Side-chain substitutions in an antibody Fv designed against ParB

A protein surface that mixes long charged side chains with nonpolar ones poses an awkward chemical problem. A binder has to cover the methionines and leucines without burying the neighbouring arginines and carboxylates unpaired, or meeting them with a like charge. The site here, a mostly helical patch on the chromosome partitioning protein ParB from Burkholderiaceae, was of that kind, and the binder was an antibody Fv. All the structures and binding outcomes that follow were computed, not measured.

Target sequence: MTRAHQVDEKTSARIDELKPTQGALGMEHVREKMRLTSEQPDDRRAAFMDEHALRLVRGPGGTLHVIDHHHWARAWHELGIAVVPVSIACDFNDRDHDAFLAAMREHGWIHPFDAQGNETSVEALPPSIGAMPDDPYLSLAAFVRMAGMFEDSPEFNAKFAWAEYFRERIQGDFASTAGFAKALAQAVAASREDEARELPGFKA

Starting Fv: VH: QVQLVQSGAEVKKPGASVKVSCKAFGYTFTKPFMHWVRQAPGQGLEWVGWIHLNGGITKYAQKFQGRVTMTRDTSISTAYMELSRLRSDDTAVYYCARSLTTGYESGMDVWGQGTMVTVSS VL: DIQMTQSPSSVSASVGDRVTIACRASQDVSDLLNWYQQRPGKAPQLLIYAADNLESGVPSRFSGSGSGTDFTLTINSLQPEDFATYYCQQSFYLSLTFGGGTKLEIK

In silico complex, binder last:
């Protein structure tokens, strides 16, 4: 019964020790979070970061796995902030690897898909926050939600469902600001279409 | 070998602006931070700010906020610092310096040769 | 801004001496403290990063220690080429700060 024993004690962790549980993230979304963090006065940065504490799970051998706020983790990594606020949701330290993975899948805390949206093995997940590749459709999903076009959803996979919806419908030059802006305008329009009605958080 | 080469010395009048360039050789320009650090004659080092070269995010020392702009052009591996509304106490050598992060490995391990900026009437 | 105070502001020593330079931060900066050497007329050079990690190519006679607010740089057997000014610099905050410097003069 020790699942809660260390959860409340660990309130910070080194970013270079953290393992992602998703295969990609959206770098435009990361850059927005970098801007938000860097704009904070130095004496308010800690409180700001505490509001976005990374949710972690402790795995076999004491490994630390990010299950929420991957984009914040990457933004802080890119800014060179070495130690970040965390909270431990569950402790699976004493489980073997297979039991750990089964628990992660049961909770929906693992999304082994690459930057092109293709399913991969868990072993193909990036080894660190800094190694996570860019999937621009994850940025589109984030910005369309921030624009108010669909509701935030508690489902772990909701953002991936929206990203795949946009991947199927939108092509663009994501390397330029103008190209990303055009894709975002198309994604806003697509989020209102009847074909999106089954997606988490859809707004009629 | 990694090298930073800065633009040449500048002489300016009070109220003018100056733009110093820093061209990088021998590494991938998109990952590290580029810092600007100045040193007035006979004085210590003073951090002016940094620019994150991938994405262009900046942080400036409070005393320069509103007067300094840092930019980069990744296509020619060049960072820039522009300082406006110059005063005589802005007379200094201005260095560019890179670091790989701002945290644990934040040391500025490569420095440009410095650019003397003189502000006089 | 966080303040970084170095002491002494200058020191004279002989070749072979052990010299210790102090750096104090006005607030806790963990171990995110760097040391630089600047020889006259030259750009600064990184000596030590993260309080106690020697930069590649720096002689082993240099060492750093400390955490929190109090840090030291030690030169264990002073050489003639160590005539320089030494700066500490914190990187715990996103706004970086240098100390005022310590000038080391060799007798």
């Amino acid at each position: 019964m020790t699942r809660a024993h260390q959860v409340d004690e660990k309130t910070s962790a080194r970013i270079d020790e953290l393992k992602p549980t998703q295969g990609a993230l959206g770098m435009e979304h990361v850059r927005e979070k970098m801007r938000l963090t860097s704009e904070q006065p130095d004496d308010r940065r800690a409180a700001f970061m505490d509001e976005h504490a990374l949710r972690l799970v402790r795995g076999p051998g004491g490994t630390l796995h990010v299950i929420d706020h991957h984009h914040w983790a990457r933004a802080w990594h890119e800014l060179g902030i070495a130690v970040v606020p965390v909270s431990i949701a569950c402790d699976f330290n004493d489980r073997d690897h297979d039991a750990f993975l089964a628990a992660m899948r049961e909770h929906g805390w693992i999304h082994p898909f690459d930057a092109q949206g293709n399913e991969t093995s868990v072993e193909a997940l990036p080894p660190s926050i800094g190694a996570m590749p860019d999937d621009p459709y994850l940025s589109l999903a984030a910005f369309v939600r921030m624009a108010g076009m669909f509701e935030d959803s508690p489902e772990f996979n909701a953002k991936f469902a929206w990203a795949e919806y946009f991947r199927e419908r939108i092509q663009g030059d994501f390397a330029s600001t103008a190209g990303f802006a055009k894709a975002l305008a198309q994604a806003v329009a697509a989020s209102r279409e009847d074909e999106a009605r089954e997606l988490p958080g859809f707004k009629a | 070998q990694v090298q930073l080469v800065q633009s040449g010395a500048e002489v300016k009048k009070p109220g003018a602006s100056v733009k110093v360039s820093c061209k990088a050789f021998g590494y991938t320009f998109t990952k590290p931070f580029m810092h600007w650090v100045r040193q007035a004659p006979g004085q210590g080092l003073e951090w002016v700010g940094w620019i994150h070269l991938n994405g262009g995010i900046t942080k400036y020392a409070q005393k320069f906020q509103g007067r300094v702009t840092m930019t980069r052009d990744t296509s020619i591996s060049t960072a820039y610092m522009e300082l406006s509304r110059l005063r005589s106490d802005d007379t200094a050598v201005y260095y560019c310096a890179r670091s790989l992060t701002t945290g644990y490995e934040s040391g500025m391990d490569v420095w440009g040769q410095g650019t003397m900026v003189t502000v006089s009437s | 801004d966080i303040q970084m105070t170095q002491s002494p502001s200058s020191v004279s020593a002989s070749v072979g001496d052990r010299v210790t330079i102090a750096c104090r931060a006005s607030q806790d900066v963990s171990d995110l403290l760097n040391w630089y050497q600047q020889r006259p007329g030259k750009a600064p050079q990184l000596l030590i990063y993260a309080a106690d990690n020697l930069e590649s190519g720096v002689p082993s006679r240099f060492s750093g220690s400390g955490s929190g607010t109090d840090f030291t740089l030690t030169i264990n057997s002073l050489q003639p080429e160590d005539f320089a000014t030494y700066y500490c610099q914190q990187s715990f905050y996103l706004s970086l700060t240098f100390g005022g410097g310590t000038k080391l003069e060799i007798k």

Binder residues carry the prefix H: for the heavy chain or L: for the light chain, and residues without a prefix belong to the target. Numbering is sequential along each chain and follows no antibody scheme.

In the starting model, H:F33 of CDR-H1 and H:W50 of CDR-H2 both lay against target L79. Further along CDR-H2, H:H52, H:N54, H:I57 and H:K59 met the stretch from R31 to Q40, with H:H52 also reaching E78. CDR-H3 touched L79 and A82, while CDR-L3 gathered around D42 and R45. Each variant was built on the running best, initially this design, and compared with it.

H:Y104→W made predicted binding weaker. The tyrosine, in CDR-H3, had rested against A82, and the tryptophan kept that contact while extending to R14 and D16. The larger ring therefore touched more of the target to no benefit. It may have shielded those charged side chains from water without offering enough in return, though the contacts alone did not explain the loss. The tyrosine was kept.

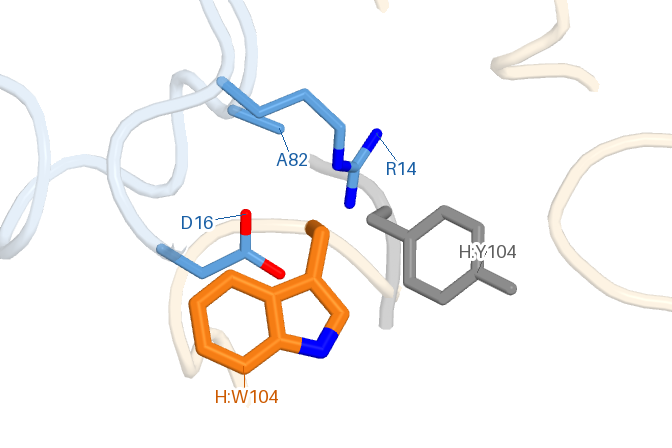
H:Y104→W beside R14, D16 and A82, with the old side chain in gray, the new one in orange and the target's residues in blue. Here and below, any dashes link polar atoms that lie close in one sampled model; the text follows the consensus of the predictions, so the two can differ.

Together, H:K59→N and L:Y93→R lowered predicted binding sharply. The lysine in CDR-H2 had hydrogen-bonded to the backbone of S38 and Q40, and the tyrosine in CDR-L3 had lain against D42. The variant could not be placed reliably on the target, so there were no new contacts to interpret. Asparagine was probably too short to reach the same backbone atoms, and any attraction between the arginine and D42 was evidently insufficient. Neither substitution could be blamed separately, and both were dropped.

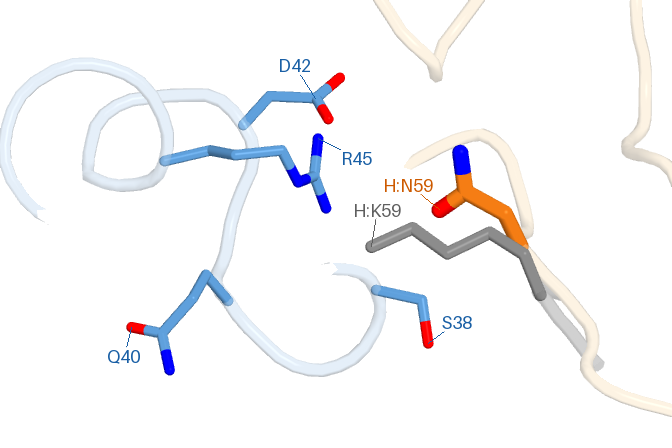
H:K59→N, shown with target S38, Q40, D42 and R45.

The pairing of H:F33→N in CDR-H1 with L:S95→G in CDR-L3 strongly disfavored modelled binding. The phenylalanine had covered part of L79 and the serine had hydrogen-bonded to D42, but without them no trustworthy complex emerged. A small amide is a poor substitute for an aromatic ring against leucine, and glycine both removes a hydroxyl and loosens a loop. Either could have accounted for the result, and the starting design remained the running best.

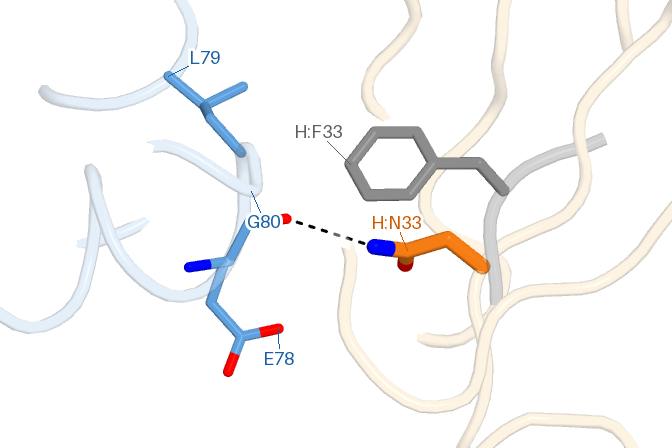
H:F33→N, shown with target E78, L79 and G80.

With H:K59→S and L:Y93→N in place, the target was predicted to be engaged less well than by the running best. Neither smaller residue made a consistent contact, so the bonds to S38 and Q40 and the packing against D42 disappeared, as did the backbone hydrogen bond from L:F92 to R45. Elsewhere, L:D31 formed a salt bridge with R14, L:L32 met A82 and H:Y104 met D16, but these gains did not compensate. Since both replacements of this pair had fared badly, at least one of the original side chains probably mattered, and both were retained.

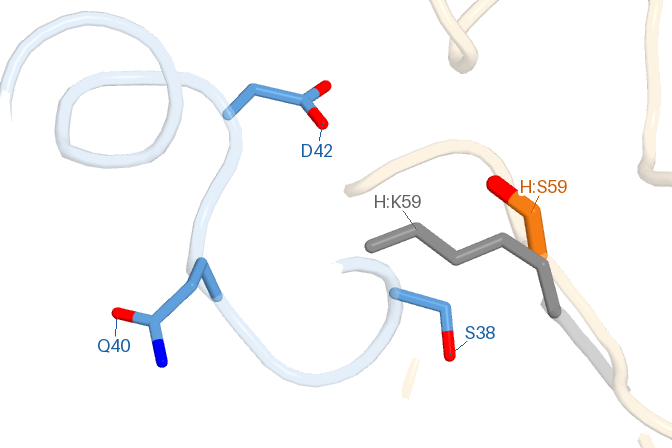
H:K59→S, shown with target S38, Q40 and D42.

H:H52→Q made computed binding much weaker. This CDR-H2 histidine had pressed against M34 while hydrogen-bonding to both the backbone and the side chain of E78, bridging two separate stretches of the target. The glutamine variant had no dependable bound position. Glutamine can also donate and accept hydrogen bonds, which suggested that the flat, rigid shape of the imidazole counted as well as its polarity. The histidine stayed.

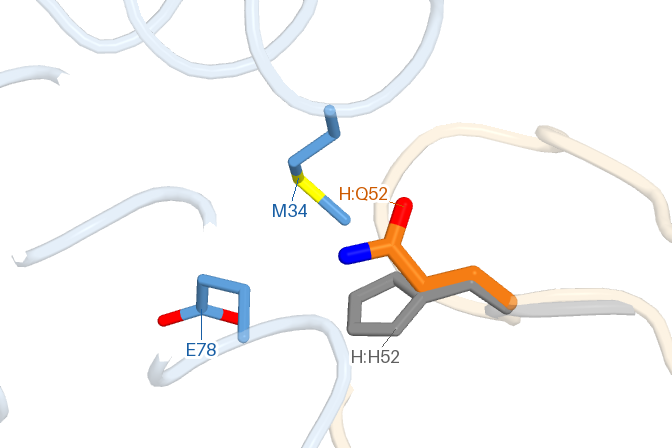
H:H52→Q with target M34 and E78, the variant superimposed on the earlier design's pose.

In CDR-H3, H:T102→D kept predicted binding about steady. The threonine's hydrogen bond to the backbone of L79 gave way to a glancing contact between the aspartate and H77, and H:Y104 picked up packing against R14. The hydrogen bond seemed either to contribute little or to be easily offset. With no clear advantage, the substitution was not carried forward.

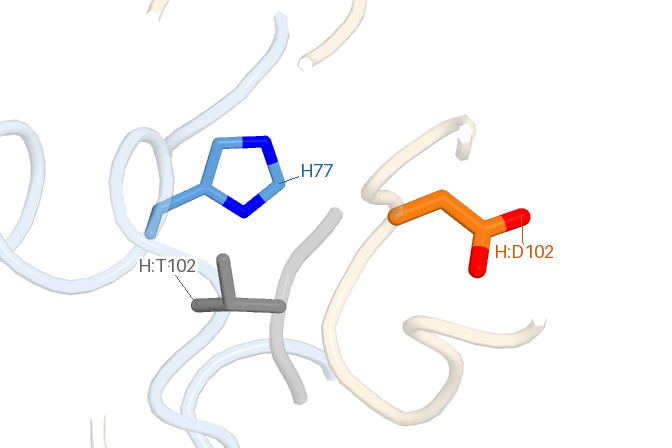
H:T102→D near target H77, the old binder superimposed on the new pose.

H:N54→R, within CDR-H2, was predicted to disfavor binding heavily. The asparagine had hydrogen-bonded to R31, whereas the variant yielded no convincing arrangement of the two proteins. A short neutral amide suits an arginine partner because its oxygen can accept a hydrogen bond. A long cation in the same place plausibly brought both repulsion and crowding, and it was discarded.

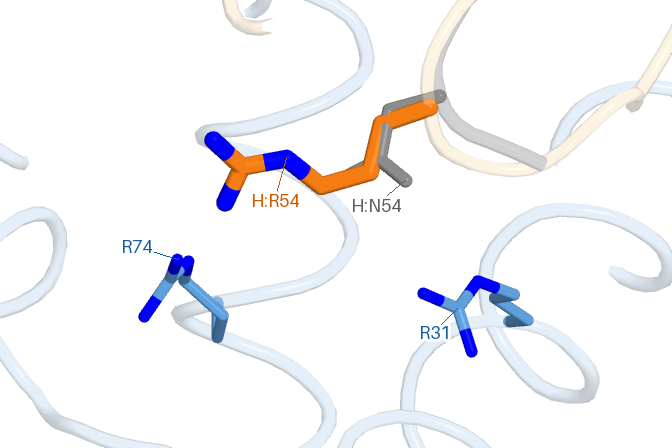
H:N54→R, shown with target R31 and R74.

With L:L94→W and L:S95→R in CDR-L3, modelled engagement of the target was far poorer than with the running best. The leucine had nestled among S38, R45 and I81, next to the serine's hydrogen bond to D42. Where the new side chains would sit was unclear, because the complex itself was uncertain. Both were much larger and may have overfilled the space, with the arginine also adding positive charge in the neighbourhood of R45. Their effects could not be separated, and neither was kept.

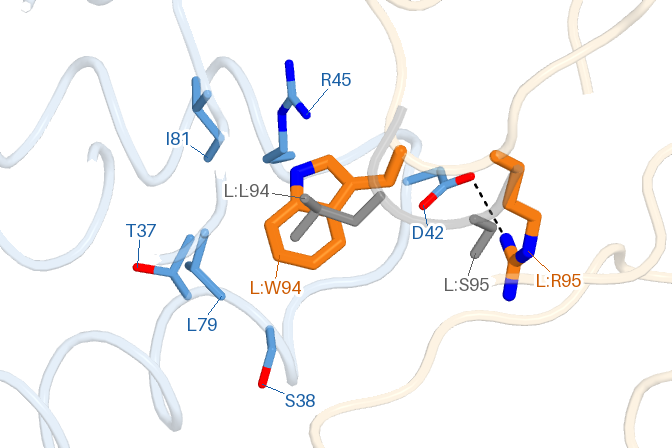
L:L94→W and L:S95→R, shown with target T37, S38, D42, R45, L79 and I81.

H:N54→K made expected binding far weaker. Once again, replacing the asparagine that bonded to R31 left the Fv without a reliable placement. Lysine is slimmer than arginine but shares its charge and much of its length, so the result supported the inference that a long, positive side chain was unwelcome opposite R31. The starting design was still the running best.

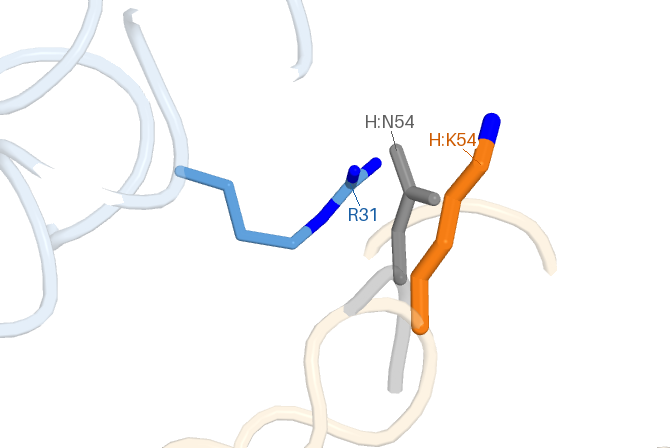
H:N54→K, shown with target R31.

H:G103→H left predicted binding essentially level. The glycine in CDR-H3 had only brushed G80, and the histidine found no lasting partner on the target. The loop apparently had room for a side chain here but gained nothing from this one, so the glycine remained.

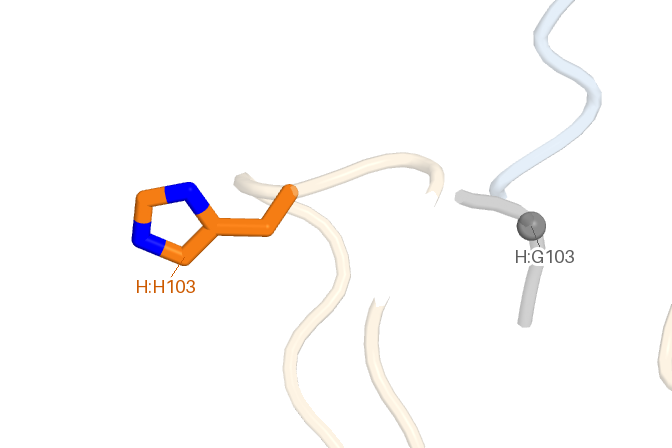
H:G103→H, the old binder superimposed on the new pose, with no target residue near enough to be drawn.

H:G55→F, within CDR-H2, strongly favored binding in the prediction. The glycine had scarcely reached R31. The phenylalanine lay against R31, M34 and E78 and made a hydrogen bond to R31 through its backbone, while H:T101 in CDR-H3 came to rest on G80. An aromatic ring is a good partner for methionine and for the aliphatic stems of arginine and glutamate, so it probably covered surface that glycine had left bare, without adding charge near R31. This variant became the running best.

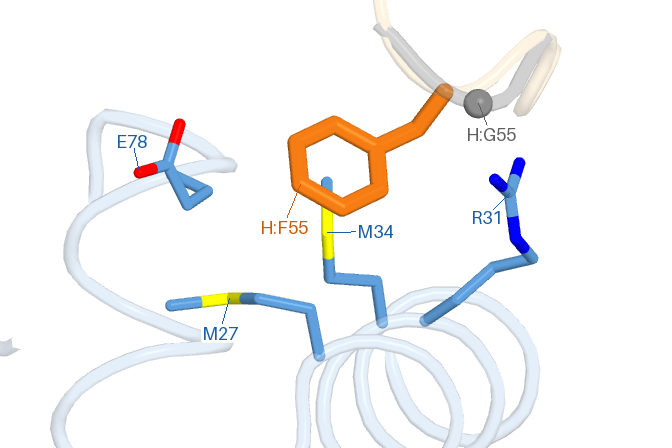
H:G55→F, shown with target M27, R31, M34 and E78.

With H:N54→G and H:T102→I added, the target was predicted to be engaged worse than by the new running best. The asparagine had by now only a marginal contact with R31, and the glycine had no steady one. The isoleucine grazed L79 and G80 but could not reproduce the threonine's hydrogen bond to the L79 backbone. Although H:Y104 regained its contact with A82, H:T101 left G80 and H:H52 lost its bond to the backbone of E78. Since aspartate had been tolerated at H:102, a loosening of CDR-H2 by the glycine was a reasonable but untested explanation. Both substitutions were dropped.

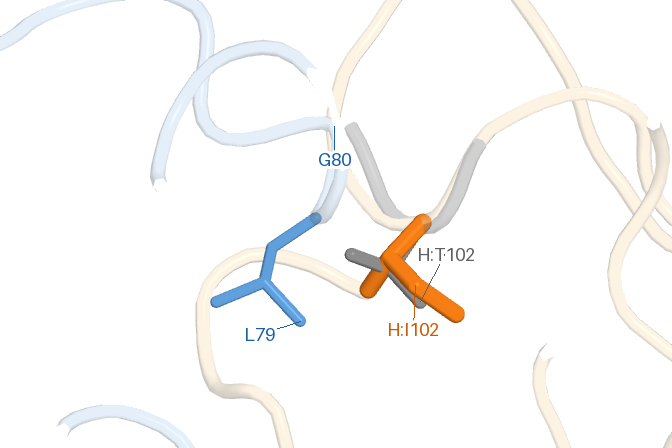
H:T102→I, shown with target L79 and G80.

H:T102→W made computed binding little different. The tryptophan merely skimmed H77, and both the hydrogen bond to the L79 backbone and the contact of H:T101 with G80 were lost. That residues as unlike as aspartate and tryptophan were both accepted suggested a position on the forgiving rim of the interface. The running best kept its threonine.

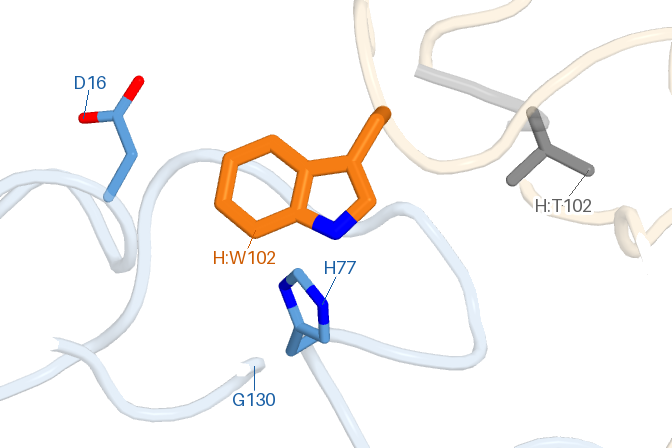
H:T102→W with target D16, H77 and G130, the old binder superimposed on the new pose.

In combination, H:P32→Y and H:I57→V raised predicted binding. At H:32, in CDR-H1, neither proline nor tyrosine made a persistent target contact. In CDR-H2, the valine kept the isoleucine's contact with M34 but gave up R35. The gains appeared at other residues: H:F55 reached V30, H:H52 recovered a hydrogen bond to the E78 side chain, and H:T102 settled against H77, although H:T101 no longer packed against G80. Removing a proline and trimming a side chain may have let the loops seat differently, but neither change could be credited alone. Both were carried forward with H:F55 as the running best.

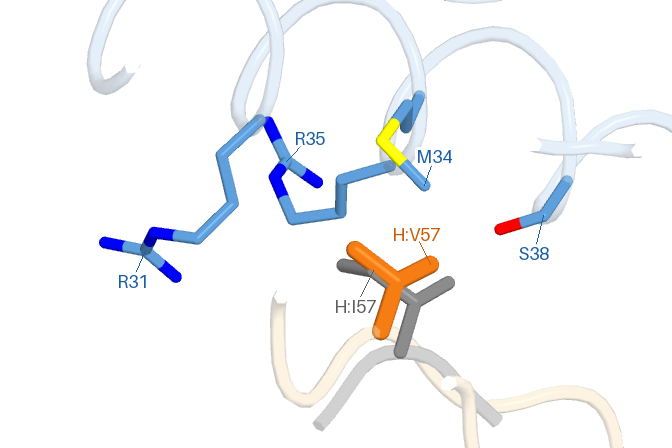
H:I57→V, shown with target R31, M34, R35 and S38.

H:T102→S, within CDR-H3, had a roughly neutral influence on modelled binding. Without the threonine's methyl group, the packing against H77 dwindled to a light touch. As with the other single substitutions here, the precise contact seemed to count for little, and the running best was unchanged.

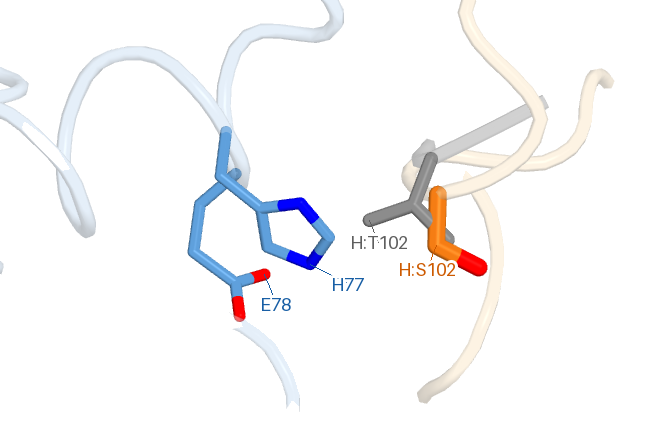
H:T102→S, shown with target H77 and E78.

With H:S99→K in place, the target was predicted to be engaged about as well as by the running best. Neither residue, near the base of CDR-H3, held a stable contact with the target. H:W50 gained packing against S38, and the framework residue L:D1 no longer sat close to the like charge of D42. These shifts looked chemically helpful but brought no clear gain, and the serine was retained.

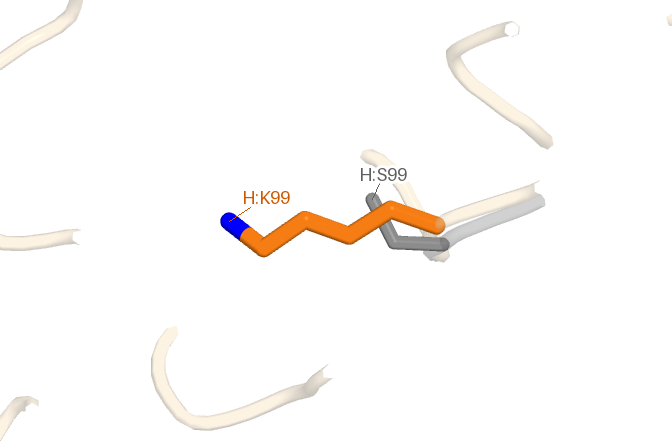
H:S99→K, with no target residue near enough to be drawn.

The best design overall therefore carried H:P32→Y, H:G55→F and H:I57→V. Its predicted binding was far better than that of the start, and its interface was modelled with confidence.

Final Fv: VH: QVQLVQSGAEVKKPGASVKVSCKAFGYTFTKYFMHWVRQAPGQGLEWVGWIHLNFGVTKYAQKFQGRVTMTRDTSISTAYMELSRLRSDDTAVYYCARSLTTGYESGMDVWGQGTMVTVSS VL: DIQMTQSPSSVSASVGDRVTIACRASQDVSDLLNWYQQRPGKAPQLLIYAADNLESGVPSRFSGSGSGTDFTLTINSLQPEDFATYYCQQSFYLSLTFGGGTKLEIK

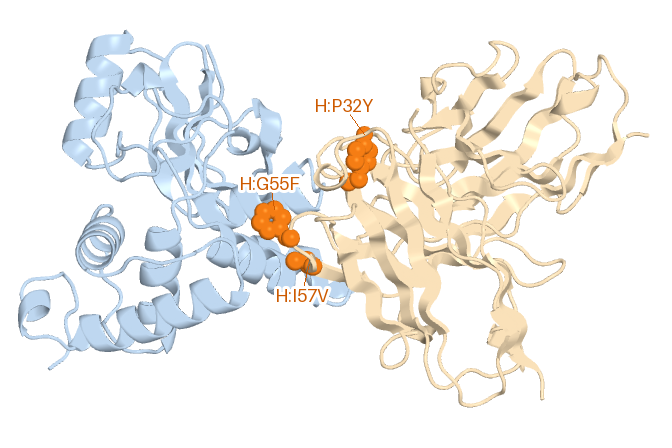
The whole final complex, with the target in pale blue, the binder in pale orange and the side chains that differ from the start as orange spheres.

The predictions favored a binder anchored through CDR-H2. The clearest preferences were for phenylalanine at H:55, whose aromatic ring finally lay among M27, V30, R31, M34 and E78, and for histidine at H:52, combining packing against M34 with hydrogen bonds to E78. A short neutral amide suited H:54, and valine at H:57 did well in company with tyrosine at H:32. Around that core, the favored design kept aromatic rings at H:33 and H:50 over L79, a lysine at H:59 long enough to reach the backbone of S38 and Q40, and the tyrosine, leucine and serine of L:93 to L:95 against S38, D42 and R45. Support for these surrounding positions was less direct, since they were changed only in pairs, and H:W50 not at all.

The predictions disfavored long cations at H:54 opposite R31, glutamine at H:52 and tryptophan at H:104, along with the paired changes that shortened H:F33 or H:K59 or added bulk at L:94 and L:95. Single substitutions at H:99, H:102 and H:103 made little difference. On this target, predicted binding was best served by covering the surface around M34 with uncharged side chains while preserving the nearby hydrogen bonds to E78.